# Mutating a minibinder against a Mut7-C RNAse domain protein

Our starting design was a minibinder of 74 residues, with three helices, and it rested its second and third helices against the target, a Mut7-C RNAse domain-containing protein from Bacteria candidate phyla.

Target sequence: MKFICNGMLGKLCKLLRTCGIDTSYSNEGMALLLLARKEQRVILTRNTQLKDKQNVLFLELSDPREQLKNVIEHYKLHTDIHLFSRCIECNTELRHVRKTSIKGKVPYFTYKNFQEFAQCPQCGRVYWKGSHYKNMLREIEEVIKPDNCK

Starting binder: SKEEQKRIVRRILQRLRRIIRRNFPEDSEAGKNLLSQLRALQRAVDEEDVNLGALFEAVELFGDQVLDKIKAQQ

The predicted pose of the binder on its target:
């Protein structure tokens, strides 16, 4: 399942991409309807003009973490979450890369202390499983954790 | 026809451009944003494979937005 966020949902877009969910972003206003139809994307929006339209999820809450929970629960995406798999800037699937190929592209401490790296083939951004990743994993697990799962 | 419908949309967008320019200061954030959105729709009209139903819907909703923003200034 693929999504498109309008210009008010930049943080949600990055959170969905962090979850490995294919999510486009458009800041071109109503032209987003054309892109959504062409690419068969569900529209995520806070724009009341689009409320109740087919293939639109209207997001009542403004907090990006509550928005993420709503999207995941509404579309039952819990098993589709794949951290460390998608570029948050380009929406492109990451490639696992050899550590030597990214020497000089990350801080020296990071290069020295981590062995697994992924890289966006489009923009070159490098990703690794550091404290930022671990914090994000905990936040996502708390967002998607069932209340009665014990 | 498809080309006739595109011509109708282009005419509507030119009319909306004049309405925006008449009602918003040239350097206002609202005016700049509306003109940017209008240019995106103009580019979409020129795509060979554009979905005409989606195009008319997007233009209609954009027109409603322009009118709403004009009313908000009053």
């Amino acid at each position: 399942m693929k999504f498109i966020c309008n210009g008010m949902l930049g943080k949600l877009c990055k959170l969905l991409r962090t979850c490995g969910i294919d999510t486009s972003y458009s800041n071109e206003g109503m032209a987003l309807l054309l892109l959504a139809r062409k690419e068969q994307r569900v529209i995520l929006t806070r724009n009341t003009q689009l409320k109740d339209k087919q293939n639109v999820l209207f997001l009542e809450l403004s907090d990006p973490r509550e928005q993420l929970k709503n999207v995941i629960e509404h579309y039952k995406l819990h098993t589709d979450i794949h951290l460390f798999s998608r570029c948050i800037e380009c929406n492109t699937e990451l490639r696992h890369v050899r550590k030597t190929s990214i020497k000089g592209k990350v801080p020296y401490f990071t290069y020295k202390n981590f062995q697994e790296f992924a890289q966006c083939p489009q923009c070159g951004r490098v990703y690794w499983k550091g404290s930022h990743y671990k914090n994000m994993l905990r936040e996502i697990e708390e967002v998607i954790k069932p209340d009665n799962c014990k | 026809s498809k080309e006739e419908q595109k011509r109708i949309v282009r005419r509507i967008l030119q009319r909306l451009r004049r309405i925006i320019r008449r009602n918003f200061p040239e350097d206002s954030e609202a005016g700049k944003n509306l003109l940017s959105q209008l240019r995106a729709l103009q580019r979409a009209v020129d795509e060979e494979d554009v979905n005409l139903g989606a195009l008319f819907e997007a233009v209609e909703l954009f027109g409603d937005q322009v009118l709403d923003k004009i009313k908000a200034q009053q």

All the structures here were modelled, and every verdict on binding was a prediction drawn from them, with nothing measured.

Let's walk along the interface. On binder helix 2, Gln37, Ala40 and Leu41 lay against the target's Gly29, Glu28 and Ala31, respectively, while Arg43 formed a salt bridge with that same Glu28. On helix 3, Ala58, Leu61 and Phe62 gathered around the target's Met30. Nearby, binder Leu55 met target Leu34, and binder Glu57 touched the target's Leu33 and paired with its Lys53.

Each mutant was made from the best design so far, which we'll call the parent, and compared with it.

## 1. L38A

We began on helix 2, where Leu38 had no lasting contact with the target. Trimming it to alanine was predicted to be harmless, though no help, so the parent stayed. Ala38 made no steady contact either, while target Leu33 traded binder Glu57 for Ala58 as its partner. This leucine apparently contributed little to the interface.

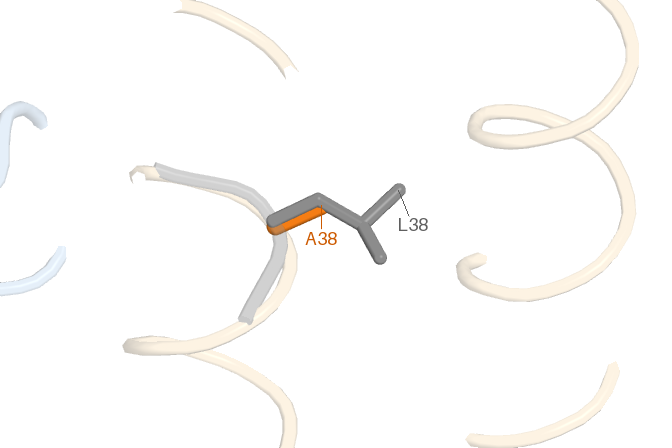
L38A, with the old side chain gray and the new one orange; target residues, blue in close-ups, were too distant to draw here. In every panel, a dashed line is a polar contact in that particular model; the text follows the consensus of the predictions, so the two can differ.

## 2. E47L and D64Y

Here two acidic residues changed: Glu47, in a loop, grazed target Lys38, and Asp64, on helix 3, grazed target Gln49. Predicted affinity fell. Leu47 had no steady partner, Tyr64 still only brushed Gln49, and binder Leu61 lost its backbone hydrogen bond to that glutamine. Hydrophobic groups may have suited these polar edges poorly, but we couldn't separate the two mutations.

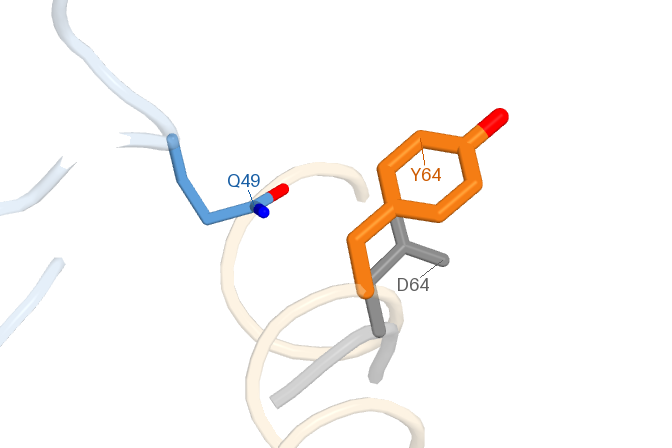
D64Y beside the target's Gln49.

## 3. A58V

Ala58, on helix 3, sat against target Met30, and valine added two methyl groups there. By the model, this mutant was far less likely to bind. It had no reliable placement on the target, which suggested that the helix fitted too closely here to admit a branched side chain.

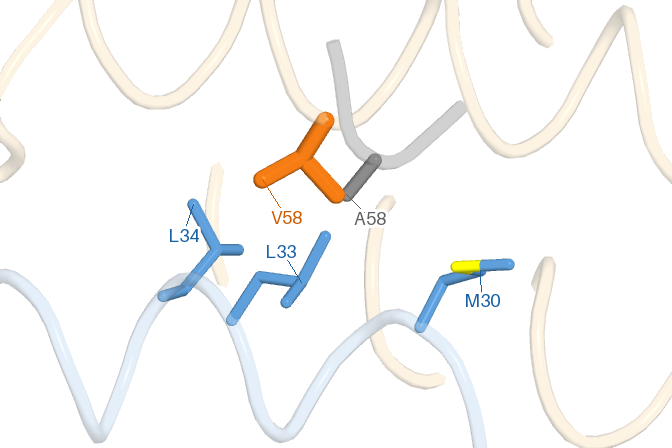
A58V with target residues Met30, Leu33 and Leu34.

## 4. F62Y

One turn along, Phe62 also leaned on target Met30. Giving its ring a hydroxyl was predicted to impair binding severely. Yet Tyr62 still touched Met30, and binder Ala58 gained contact with target Leu33, so the contacts didn't explain the loss. One possibility was the cost of burying a polar group without a partner.

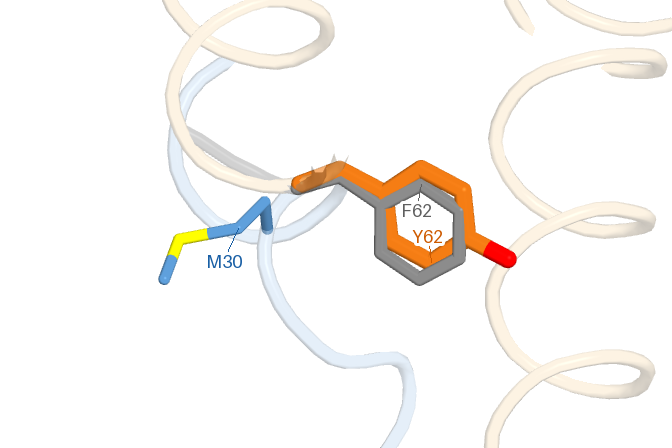
F62Y next to the target's Met30.

## 5. A40K

Back on helix 2, Ala40 lay against target Glu28, and lysine offered that acid an opposite charge. Predicted affinity dropped steeply, and the model found no convincing arrangement for the complex. Lack of room for the long side chain probably outweighed any attraction between the charges.

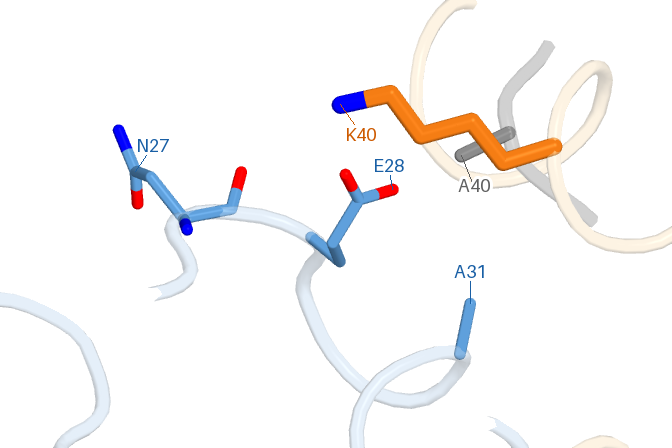
A40K among the target's Asn27, Glu28 and Ala31.

## 6. A58Y

This mutant put an aromatic ring in place of Ala58, the neighbour of target Met30. The mutation was predicted to be very harmful, leaving the binder's position uncertain. Taken with valine, tyrosine pointed to a space with room for little more than a methyl group.

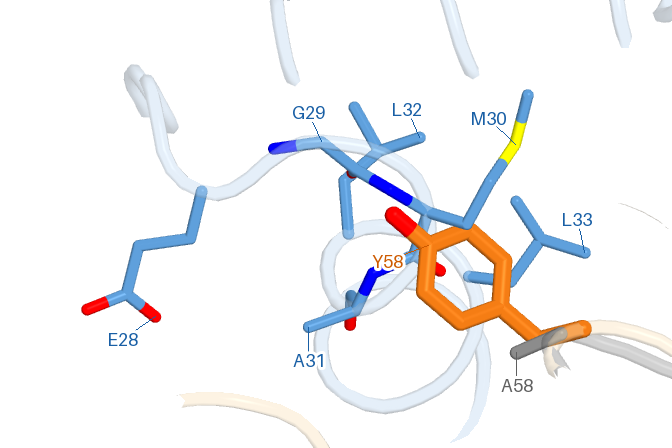
A58Y laid onto the parent's pose, with target residues Glu28 through Leu33.

## 7. A54I and L61K

Both mutations fell on helix 3. Ala54 only skimmed the target's Leu34 and Arg37, whereas Leu61 pressed against its Met30 and Lys53 and made a backbone hydrogen bond to its Gln49. Together, the changes were predicted to impair binding greatly, and no dependable pose emerged. Lysine would have put charge beside a methionine and another lysine, a plausible cause, although the branched isoleucine could also have contributed.

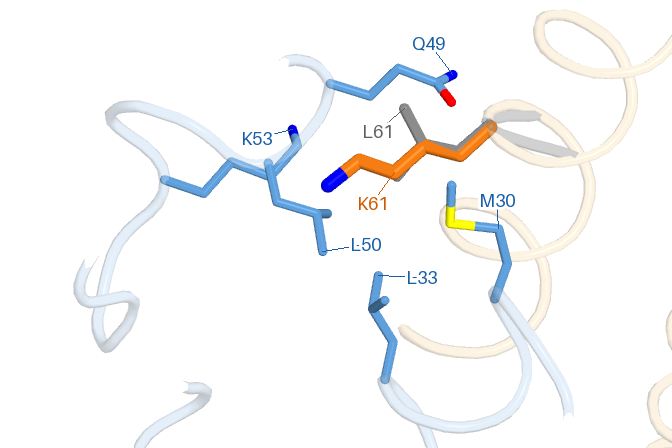
L61K laid onto the parent's pose, near the target's Met30, Gln49 and Lys53.

## 8. L55V

Leu55, on helix 3, rested on target Leu34. With the shorter valine, the design was less likely to bind, by the model. Val55 still reached Leu34, and binder Ala58 and Gln65 picked up contacts with target Leu33 and Gln49, respectively, but binder Glu57 lost its salt bridge to target Lys53. Perhaps the helix had shifted to compensate for the shorter reach.

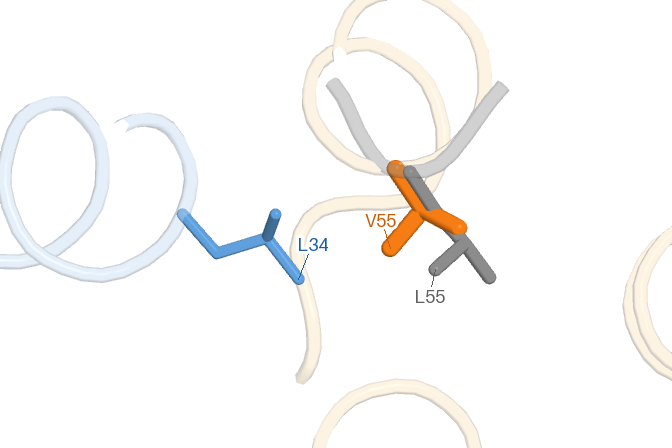
L55V beside the target's Leu34.

## 9. Q37H

With the starting design still the parent, histidine replaced Gln37, which touched target Gly29 from helix 2. This was predicted to improve binding, and the mutant became the new parent. His37 kept that contact, added one with target Glu28, and hydrogen-bonded to the backbone of target Asn27. A compact ring with polar nitrogens seemed well matched to the accessible backbone of this loop.

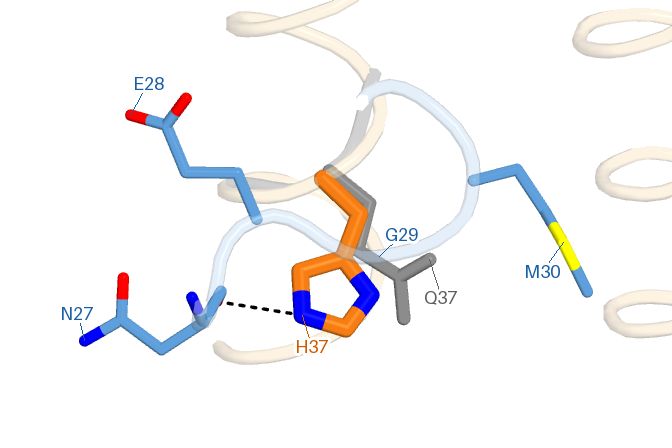
Q37H with the target's Asn27, Glu28, Gly29 and Met30.

## 10. D27G and H37Y

The binder's Asp27, a loop residue with no regular target partner, became glycine, while His37, lying along target Asn27 to Gly29, became tyrosine. Predicted affinity fell sharply, and the model couldn't place the binder with confidence. The longer ring probably couldn't reproduce histidine's hydrogen bond, though glycine might also have loosened the binder's loop.

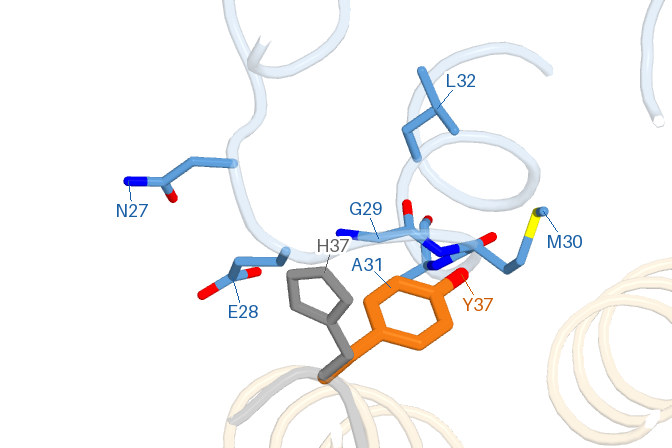
H37Y laid onto the parent's pose, with target residues Asn27 through Leu32.

## 11. R43F and F62M

Arg43 supplied the salt bridge to target Glu28, and Phe62 covered target Met30. Exchanging them for phenylalanine and methionine made binding far less likely in the model, with no trustworthy pose to inspect. The mutant had given up both a charge pair and a rigid aromatic surface, and either might have mattered.

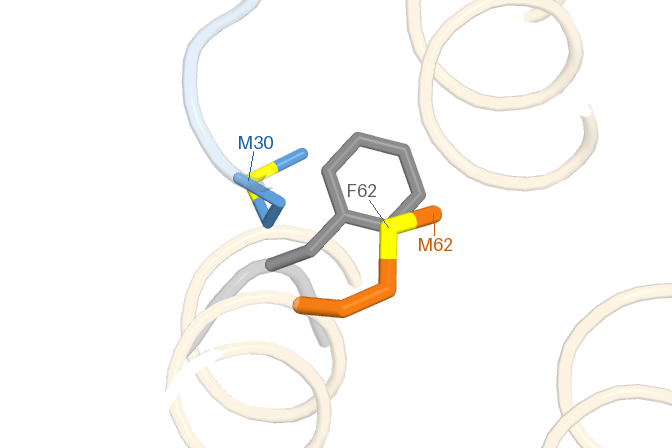
F62M alongside the target's Met30.

## 12. A40Y and Q65N

Ala40, against target Glu28, became tyrosine. On helix 3, Gln65, in glancing contact with the target's Met30, Asn47 and Gln49, became asparagine. The pair was predicted to be highly harmful, and the binder found no clear seat. Crowding at position 40 was the likelier cause, given the lysine result, but asparagine wasn't tested alone.

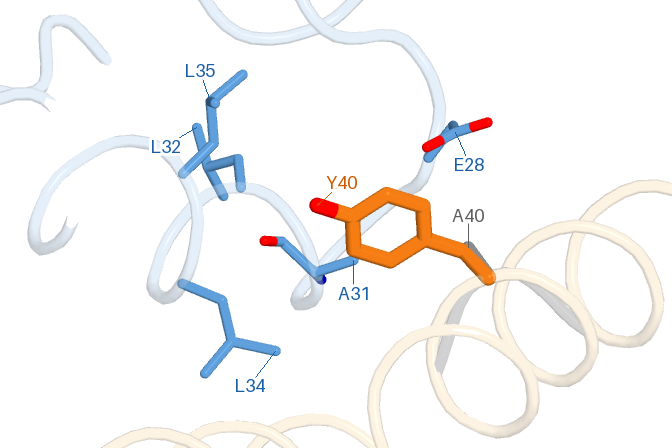
A40Y laid onto the parent's pose, near the target's Glu28, Ala31 and Leu35.

## 13. A44Q and A54L

Two alanines grew here: Ala44 on helix 2, which just reached target Leu34, and Ala54 on helix 3, which in this parent lay against target Arg37. Predicted affinity rose, and both mutations joined His37 in the new parent.

Gln44 now packed against target Leu34, and Leu54 spanned target Leu33, Leu34 and Arg37, although binder Asn51 lost its packing on that arginine. Fuller coverage of this hydrophobic patch probably helped, but neither mutation could be credited individually.

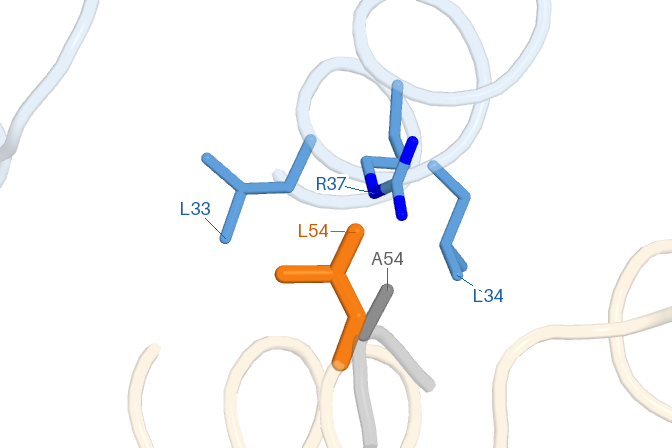
A54L with the target's Leu33, Leu34 and Arg37.

## 14. A40V and A58Y

Another two alanines were enlarged, Ala40 by target Glu28 and Ala58 by target Met30. The model judged this mutant much less likely to bind and gave it no credible pose. A58Y had already been very damaging alone in the predictions, so crowding there could have sufficed, and we learned little about valine at position 40.

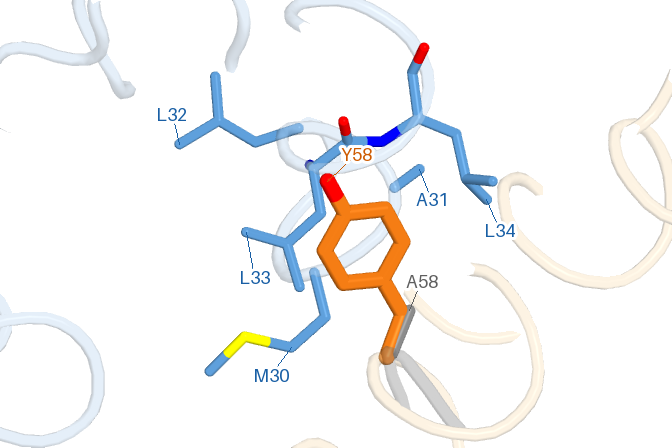
A58Y laid onto the parent's pose, with target residues Met30 through Leu34.

## 15. N51D and Q65T

Asn51, in a binder loop, lightly touched target Leu34 and Arg37, as Gln65 did target Met30 and Gln49. With aspartate and threonine in their places, predicted affinity held about level, and the parent was kept. Asp51 did form a salt bridge with Arg37, and Thr65 a hydrogen bond with Gln49. Such bonds at the rim may only have repaid the cost of displacing water.

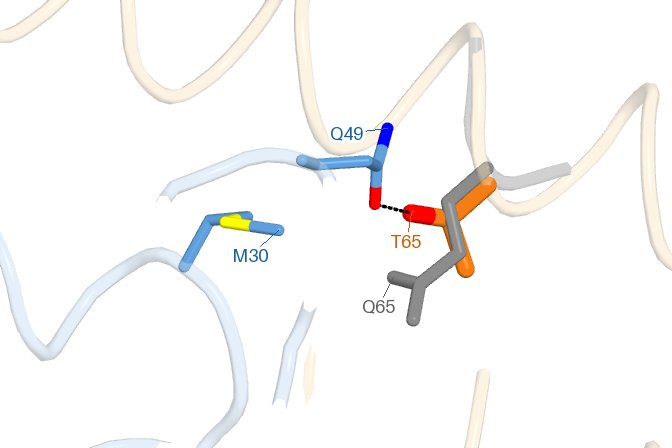
Q65T near the target's Met30 and Gln49.

## 16. R22A and K71R

Neither Arg22, on helix 1, nor Lys71, late in helix 3, had a steady partner on the target. Changing them to alanine and arginine was predicted to be harmless, but brought no gain and wasn't retained. The replacements also stayed clear of the target, presumably the reason they mattered so little.

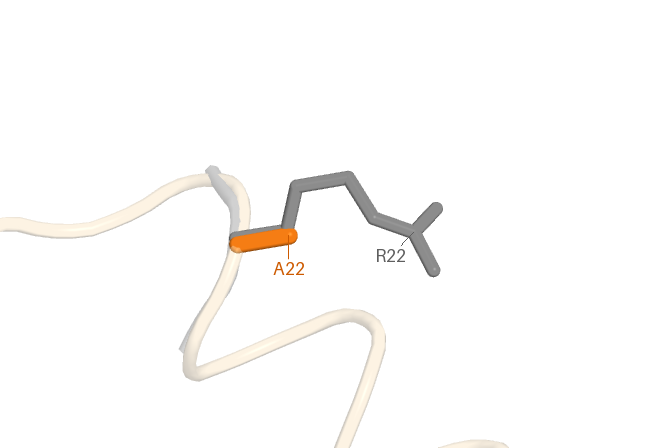
R22A, with no target residue near enough to draw.

## 17. E60G

Glu60 lay among the interface residues of helix 3 without consistently touching the target itself. Glycine left predicted binding essentially unchanged, and the parent stood. Gly60 gained no contact, and although glycine tends to destabilize helices, the model appeared to tolerate it here.

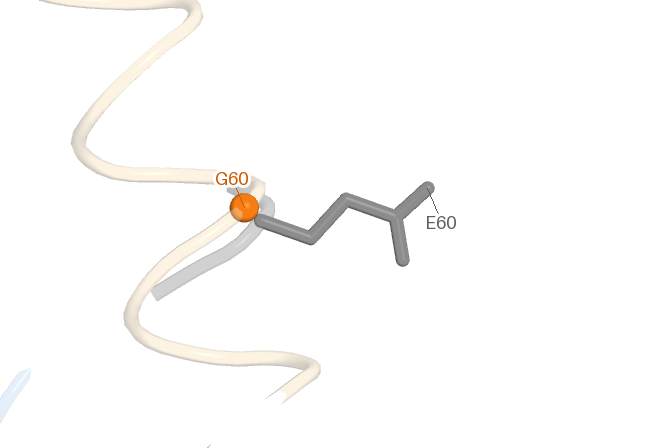
E60G, with no target residue within drawing range.

## 18. L41K and R43E

On helix 2, Leu41 nestled against target Ala31, and Arg43 paired with target Glu28. Lysine and glutamate there were predicted to impair binding drastically, and no well-defined complex resulted. One mutation charged a hydrophobic contact, and the other would have set acid against acid. Either or both could have been responsible.

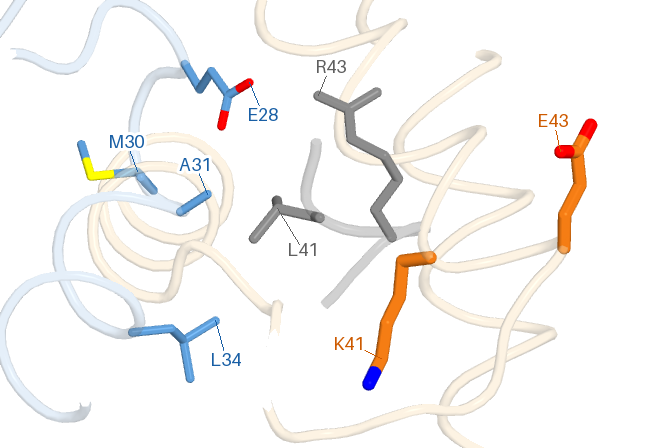
L41K and R43E laid onto the parent's pose, with the target's Glu28, Met30, Ala31 and Leu34.

## 19. Q14A and L16N

Gln14 and Leu16, both on helix 1, made no persistent target contact. With alanine and asparagine, the mutant was about as likely to bind as the parent, by the model, and didn't replace it. Neither new residue engaged the target, consistent with this helix having no direct part in the interface.

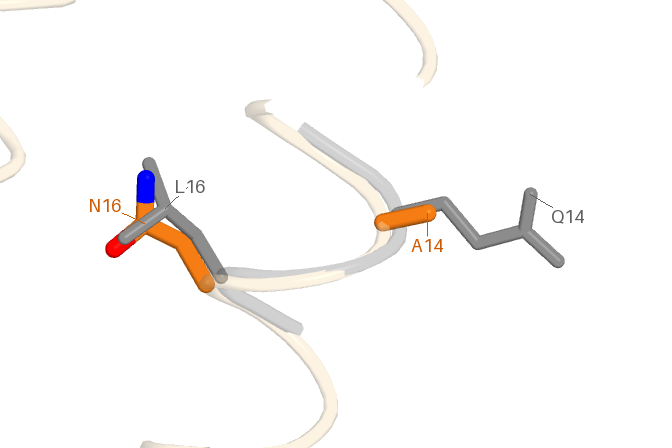
Q14A and L16N, with no target residue close enough to show.

## What this target wanted from a binder

The best design overall was mutant 13, carrying Q37H, A44Q and A54L. Its modelled interface was a confident one, and it was predicted to be far more likely to bind than our starting design.

Final binder: SKEEQKRIVRRILQRLRRIIRRNFPEDSEAGKNLLSHLRALQRQVDEEDVNLGLLFEAVELFGDQVLDKIKAQQ

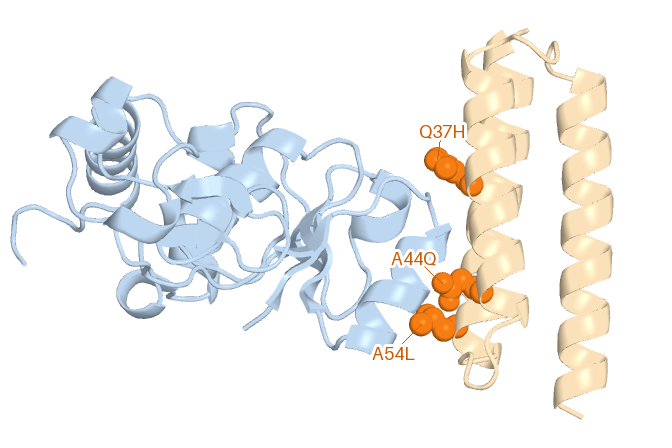
The whole final complex, with the target pale blue, the binder pale orange and side chains that differ from the start as orange spheres.

So what did the predictions favor? At the centre, they favored hydrophobic packing from binder helix 3, with Ala58, Leu61 and Phe62 around target Met30, and Leu54 and Leu55 over target Leu34. Helix 2 extended that surface, with Gln44 on the same leucine and Leu41 on target Ala31. The evidence for Gln44 and Leu54 came only as a pair.

Along the target's loop from Asn27 to Gly29, they favored a hydrogen-bonding histidine at binder position 37 and a small alanine at 40. Complementary charges framed the final interface, with binder Arg43, Glu47 and Glu57 meeting target Glu28, Lys38 and Lys53, respectively, though none of these was tested alone.

The clearest things to avoid in the binder, by the model, were extra bulk at 58, lysine and probably other large residues at 40, a ring hydroxyl at 62 and the shorter valine at 55. Paired mutations also cautioned against lysine at 41 or 61 and against giving up Arg43. Extra polar bonds at the rim and changes away from the interface made little difference. Predicted affinity rose when side chains reached more of the neighbouring surface while the close fit at Ala40 and Ala58 was preserved.